Q: How can a nanobody grip a surface that is greasy in one spot and charged in the next? The case here is ribonuclease VapC, a bacterial toxin that cuts RNA, and these are the two starting sequences, each numbered sequentially along the chain shown.
Target, ribonuclease VapC: MASFFVDTNVFLRFLTNDDPAKAKRAETLFRDALRGKVKLATSLLVIAEIVWTLESFYKLEKSDIAAKVEKILNTPNLFCPETPLLFMALDLYVHANIDFVDAYNAFHMKEQGLTEILTYDRKHFARIPWVQIGEL
Starting nanobody: QVQLVETGGGLVQPGGSLKLSCAASGSTGRIIAMGWYRQAPGKQRELVATMFGTVVLNSEDSVKGRFTISRDNAKNTVYLQMNSLKPEDTAVYYCNALFAGKDGELYWGQGTQVTVSS

A: The site asks for two kinds of chemistry at once. The target's M88, L92, F107, P129 and W130 offer greasy or aromatic surface, while its D91, K110, E111 and R127 carry charge close by. The starting binder puts F52, in CDR2, among M88, D91, L92, F107 and W130, and pairs R30, in CDR1, with D91 in a salt bridge. In CDR3, N96 and L106 lie against P129, and D103 hydrogen-bonds to N97. Structures and outcomes alike are computed, not measured: each variant is ranked by how favorably a structure prediction model rates its interface.

Q: The first round changes two CDR3 residues, L98Y + G101L. L98 lies near the target's L92, A96 and R127, and G101 pairs backbone to backbone with H95. What happens?

A: The variant ranks far worse, so the starting design remains the working design. The model no longer places the binder with confidence, which leaves no new contacts to read. Leucine adds bulk where glycine has no side chain, and that may disturb the pairing with H95. Since the mutations come together, neither can be blamed alone.

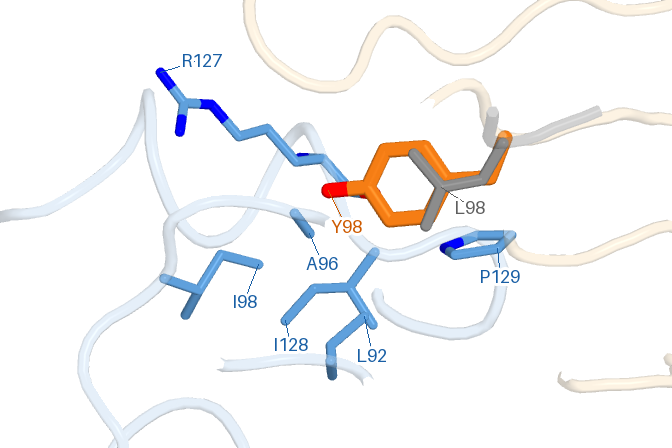
L98Y near the target's L92, A96, R127 and P129, with the old side chain in gray, the new one in orange and the target's residues in blue. The close-ups each come from a single predicted structure, whose polar contacts are dashed; the description keeps to bonds found in a majority of the models.

Q: Next is T54D, in CDR2. T54 makes no steady contact with the target, so does an acid there matter?

A: It does: the modelled interface deteriorates sharply, and T54 stays. The predicted binding pose loses its definition altogether. The contacts don't explain this, because the threonine touches nothing that the aspartate could be seen to lose. The round shows only that a position without contacts is not automatically free to change.

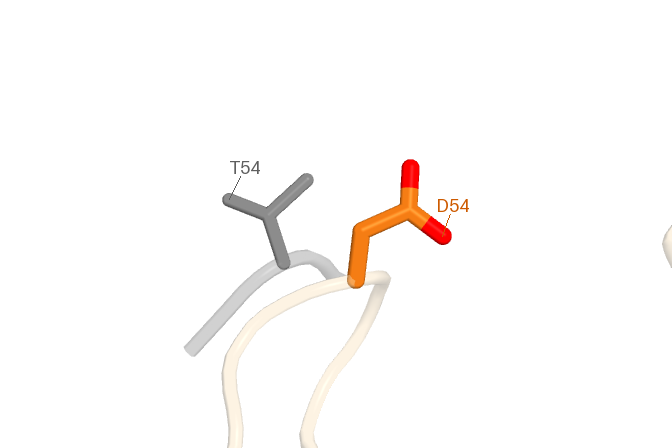
T54D, with no target residue close enough to be drawn.

Q: What about I32V + L57I? I32, in CDR1, rests on H95, and L57, in CDR2, lies against F107 and W130.

A: A large predicted loss, and the working design is unchanged. Both mutations keep the side chains greasy, yet the model finds no dependable pose. Valine is smaller than isoleucine and may fill the space by H95 less well, while isoleucine only rearranges the carbons of leucine. The pair cannot be separated here.

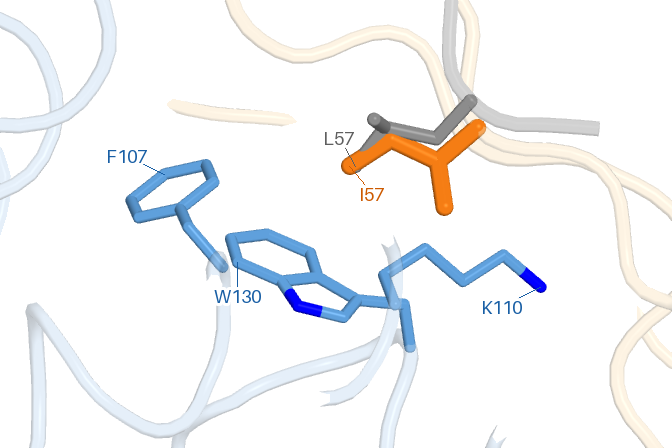
L57I beside the target's F107, K110 and W130.

Q: The following round returns to CDR3 with N96Y + D103N. N96 touches P129; the side chain of D103 hydrogen-bonds to N97, and its backbone to R127. How does the pair fare?

A: The modelled interface improves, and both mutations carry forward. Y96 still meets P129, and N103 keeps both hydrogen bonds. Elsewhere A33 now touches W130, L57 reaches K110, and the N58 side chain bonds to the backbone of K110, while Y37 gives up its contacts with P129 and W130. A tyrosine ring offers proline more surface than asparagine does, which may help, but the credit belongs to the pair.

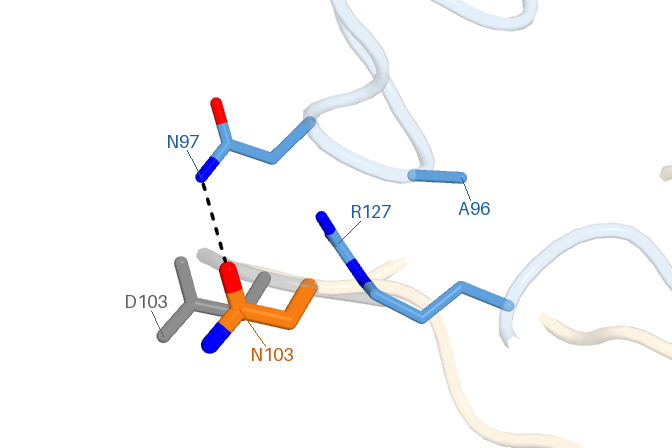
D103N beside the target's A96, N97 and R127.

Q: V55, in CDR2, sits against M88, with the acidic E111 nearby. What does V55R do?

A: It leaves the ranking about where it was, so V55 is kept. R55 holds on to M88 and adds a salt bridge with E111, which looks like a clear gain on paper. One likely reason for the flat result is that charged groups must give up water to pair, which can cancel much of the benefit.

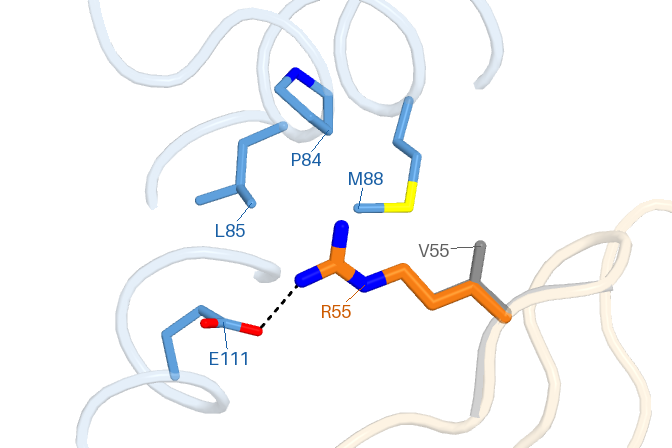
V55R beside the target's M88 and E111.

Q: Position 32 comes up again, this time alone: I32L, still facing H95. Does so small a change register?

A: Yes, the variant ranks better, and L32 joins the working design. The listed contact is the same before and after, a greasy side chain against H95. Leucine and isoleucine have the same atoms in a different arrangement, so the gain probably reflects shape rather than greasiness, though the contacts don't show how.

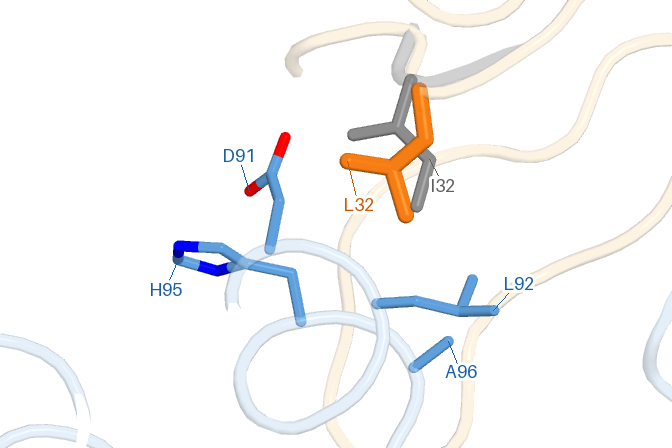
I32L beside the target's D91, L92, H95 and A96.

Q: Would more bulk help? The next round is L32W + V55L, which enlarges the residue at H95 and the one at M88.

A: The pair is predicted to destabilize the complex badly, and neither mutation is kept. No trustworthy pose survives. Tryptophan is much larger than leucine and may simply not fit beside H95. V55L is a milder change, but it was not tried alone, so its share of the loss is unknown.

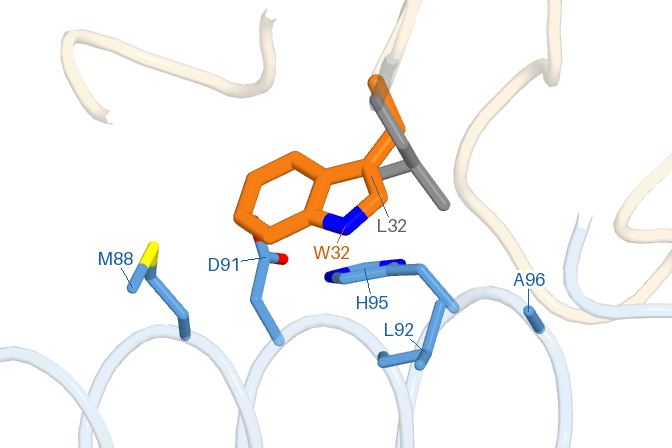
L32W laid onto the earlier design's pose, beside the target's M88, D91, L92 and H95.

Q: Two CDR3 residues that both rest on P129 change next: Y96R + L98W. What does the model make of them?

A: Predicted affinity is far lower, and Y96 and L98 both stay. The binder loses its well-defined placement. Arginine swaps an aromatic ring for a flexible charged chain, a poor exchange against a proline, and tryptophan brings extra bulk next door. Either could be the cause.

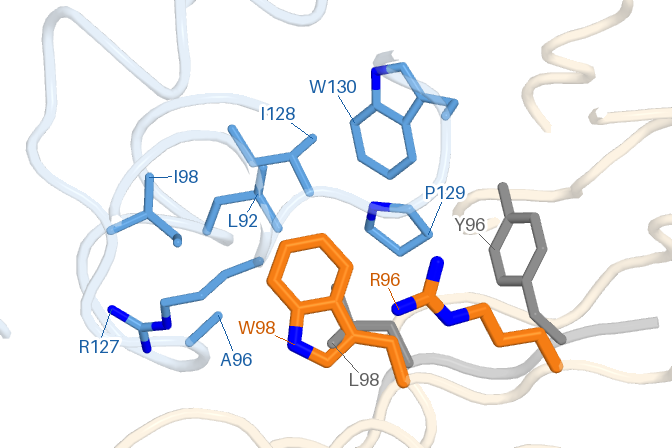
Y96R and L98W near the target's L92, R127, P129 and W130.

Q: L106, also in CDR3, is another neighbor of P129. What does L106I change?

A: Next to nothing in the ranking, and L106 is retained. I106 keeps P129 and also touches R127, as N103 now does too. Those extra contacts bring no predicted gain. Both side chains are greasy and equal in size, which probably explains why the model treats them alike.

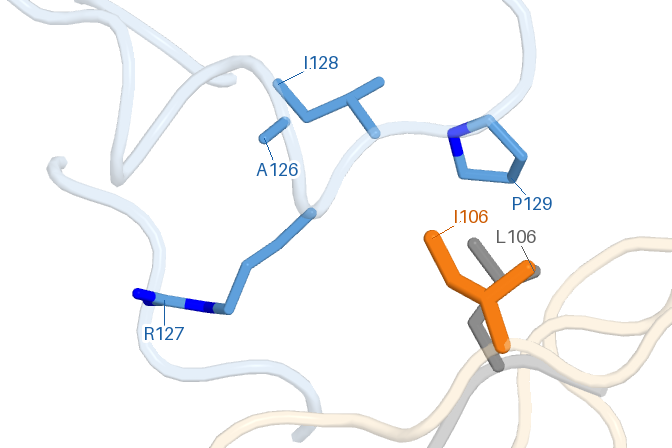
L106I beside the target's R127 and P129.

Q: Y96I then tests whether any greasy side chain will do against P129. Does it?

A: No, the modelled interface is much worse, and Y96 stays. I96 still touches P129, so that contact alone isn't enough. L47 gains Q132 and L106 gains R127, but three hydrogen bonds disappear: R30 to H95, N58 to the backbone of K110, and E60 to T115. Isoleucine has no aromatic ring, and that ring may be what steadies this edge of the interface.

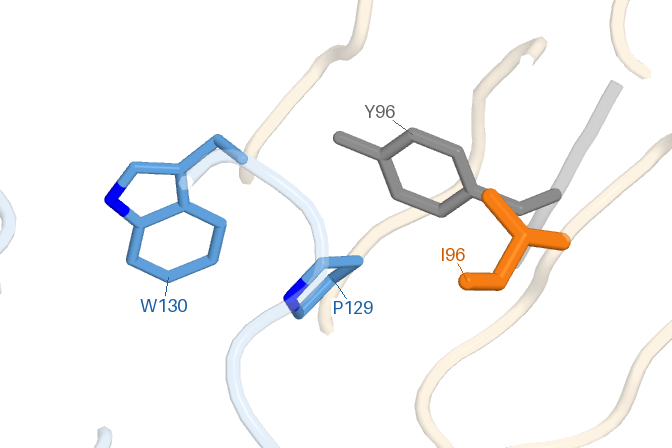
Y96I beside the target's P129 and W130.

Q: Back at position 106, L106D replaces the greasy side chain with an acid. What is the result?

A: A large predicted loss, so L106 remains. The model can't settle on a reliable pose. A charged carboxylate is a poor partner for P129, where leucine offers a greasy surface, and that mismatch is the likely cause. Isoleucine, which stays greasy, was tolerated at the same position.

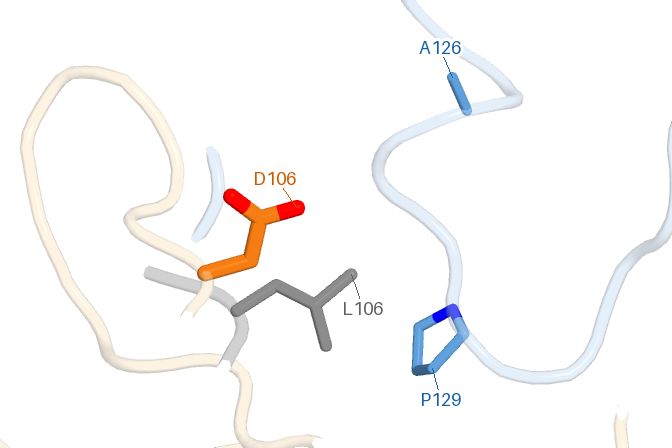
L106D beside the target's A126 and P129.

Q: F52 fills the CDR2 contact with M88, D91, L92, F107 and W130. F52Y adds a single hydroxyl to that ring. Is it welcome there?

A: It is: the mutation is predicted to stabilize the complex, and Y52 enters the working design. Y52 touches all five of the same residues and adds side-chain hydrogen bonds to D91 and to the backbone of L92. N103 also gains R127, while R30 loses a hydrogen bond to H95. The simplest reading is that the ring keeps its greasy contacts while the hydroxyl satisfies polar groups beside them.

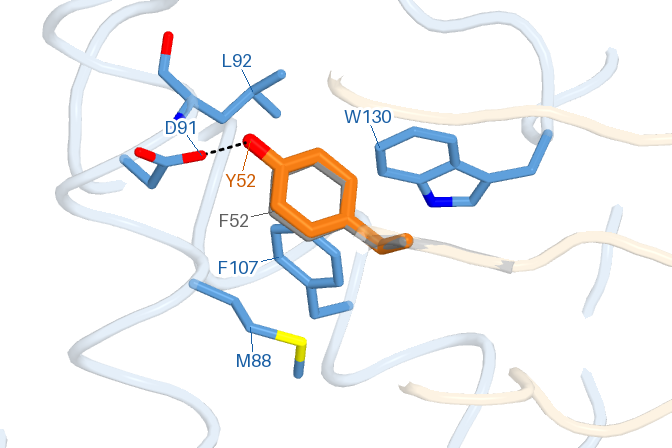
F52Y among the target's M88, D91, L92, F107 and W130.

Q: The next round strips that position bare with Y52G, joined by F99Q in CDR3, where F99 only grazes H95. How much is lost?

A: A great deal: the variant ranks far worse, and both residues stay as they were. The predicted pose falls apart. Glycine has no side chain to replace the ring or its hydrogen bonds, so Y52G is the more likely culprit, but F99Q was never tested separately.

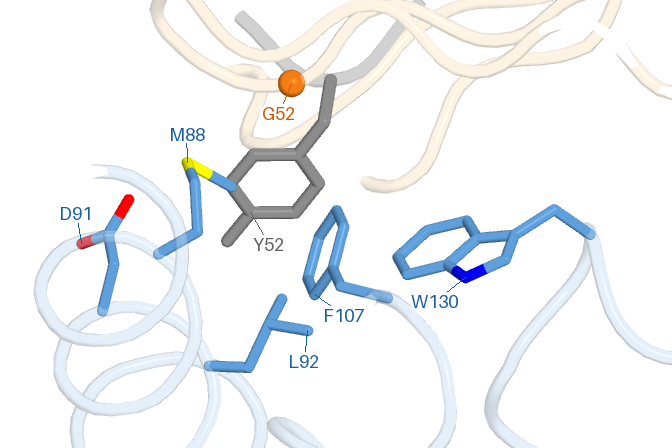
Y52G among the target's M88, D91, L92, F107 and W130.

Q: Y96I is tried again, now with Y52 in place. Does the new background rescue it?

A: Not fully. The variant still ranks worse, though the loss is less severe than before, and Y96 is kept. I96 again touches P129, but N58 loses both of its hydrogen bonds to K110, and N103 lets go of R127. The missing aromatic ring remains the likeliest reason, now seen in two backgrounds.

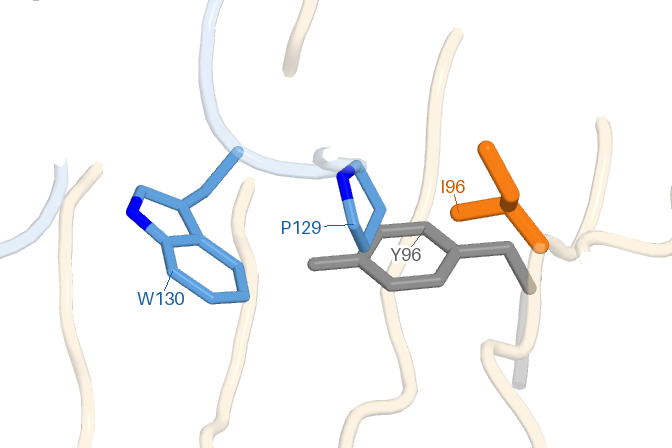
Y96I, in the background with Y52, beside the target's P129 and W130.

Q: And if the side chain at 96 is cut right back, with Y96A?

A: The modelled interface deteriorates severely, and the tyrosine stays. A96 has no steady contact with the target. Y37 shifts from Q132 to P129, perhaps into the space left open, but that doesn't make up for the change, and N58 again loses both hydrogen bonds to K110. Alanine is probably too small to reach P129.

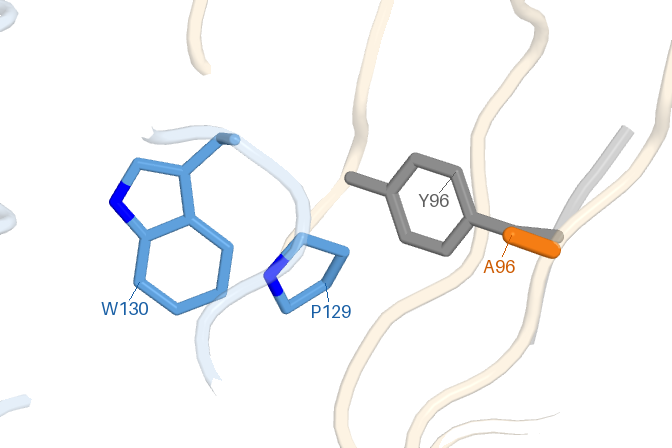
Y96A beside the target's P129 and W130.

Q: L98 now rests on P129 as well. What does the subtle swap L98I do by itself?

A: It brings a predicted loss, so L98 is retained. I98 still meets P129, but A33 loses W130 and N103 loses R127. Size and greasiness barely change, so the side chain's shape is the probable difference, felt through its neighbors rather than at P129 itself.

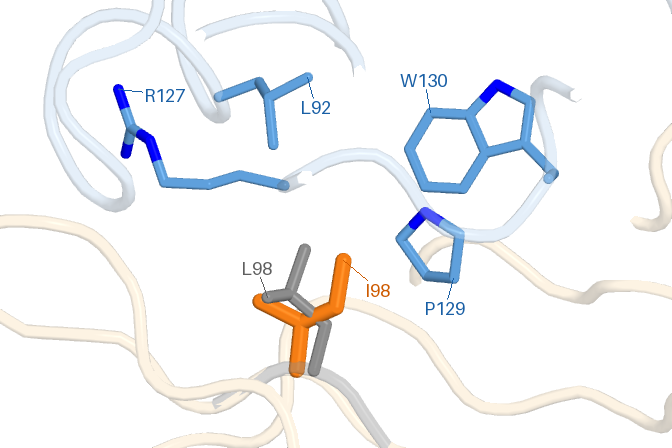
L98I near the target's L92, R127, P129 and W130.

Q: Which sequence comes out on top overall, and what sets it apart from the start?

A: The best design is the one carrying I32L, F52Y, N96Y and D103N, and it ranks far better than the starting nanobody. Its interface is modelled with confidence, though whether it really binds is unknown.
Best design: QVQLVETGGGLVQPGGSLKLSCAASGSTGRILAMGWYRQAPGKQRELVATMYGTVVLNSEDSVKGRFTISRDNAKNTVYLQMNSLKPEDTAVYYCYALFAGKNGELYWGQGTQVTVSS

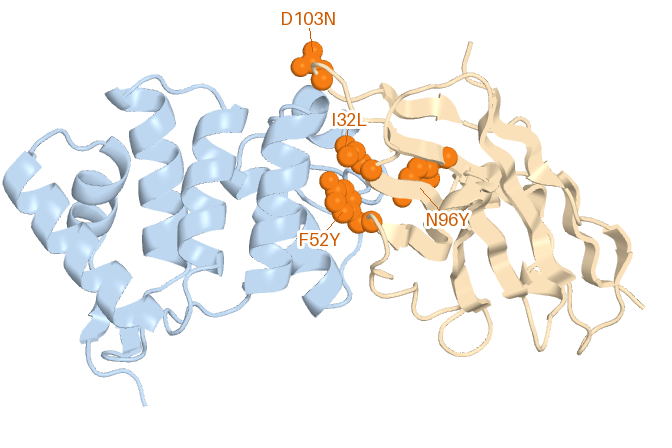
The whole final complex, with the target in pale blue, the binder in pale orange and the side chains that differ from the start as orange spheres.

Q: What, then, does this target want from a binder?

A: The predictions favor an aromatic ring with a hydroxyl at position 52, set among M88, L92, F107 and W130 and bonded to D91 and the backbone of L92. At 96 they favor tyrosine against P129: isoleucine and alanine both rank worse alone, although the original gain from N96Y came together with D103N. Asparagine at 103 therefore shares that credit, while keeping its bonds to N97 and R127.

Around these, the predictions favor leucine at 32, facing H95, and at 98, by P129, where even isoleucine ranks lower. Position 106 needs a greasy side chain, leucine or isoleucine, and not an acid. Position 55 accepts valine or arginine about equally. R30, paired with D91, and N58, bonded to K110, recur in the best model but were never mutated.

What to avoid is an acid at 54, for reasons the contacts don't reveal, and, more tentatively, bulk at 32, 98 and 101, since those larger residues were tried only in pairs. The broader lesson is that keeping a contact is not the same as keeping its quality: several variants still touch P129 and yet are predicted to bind less well.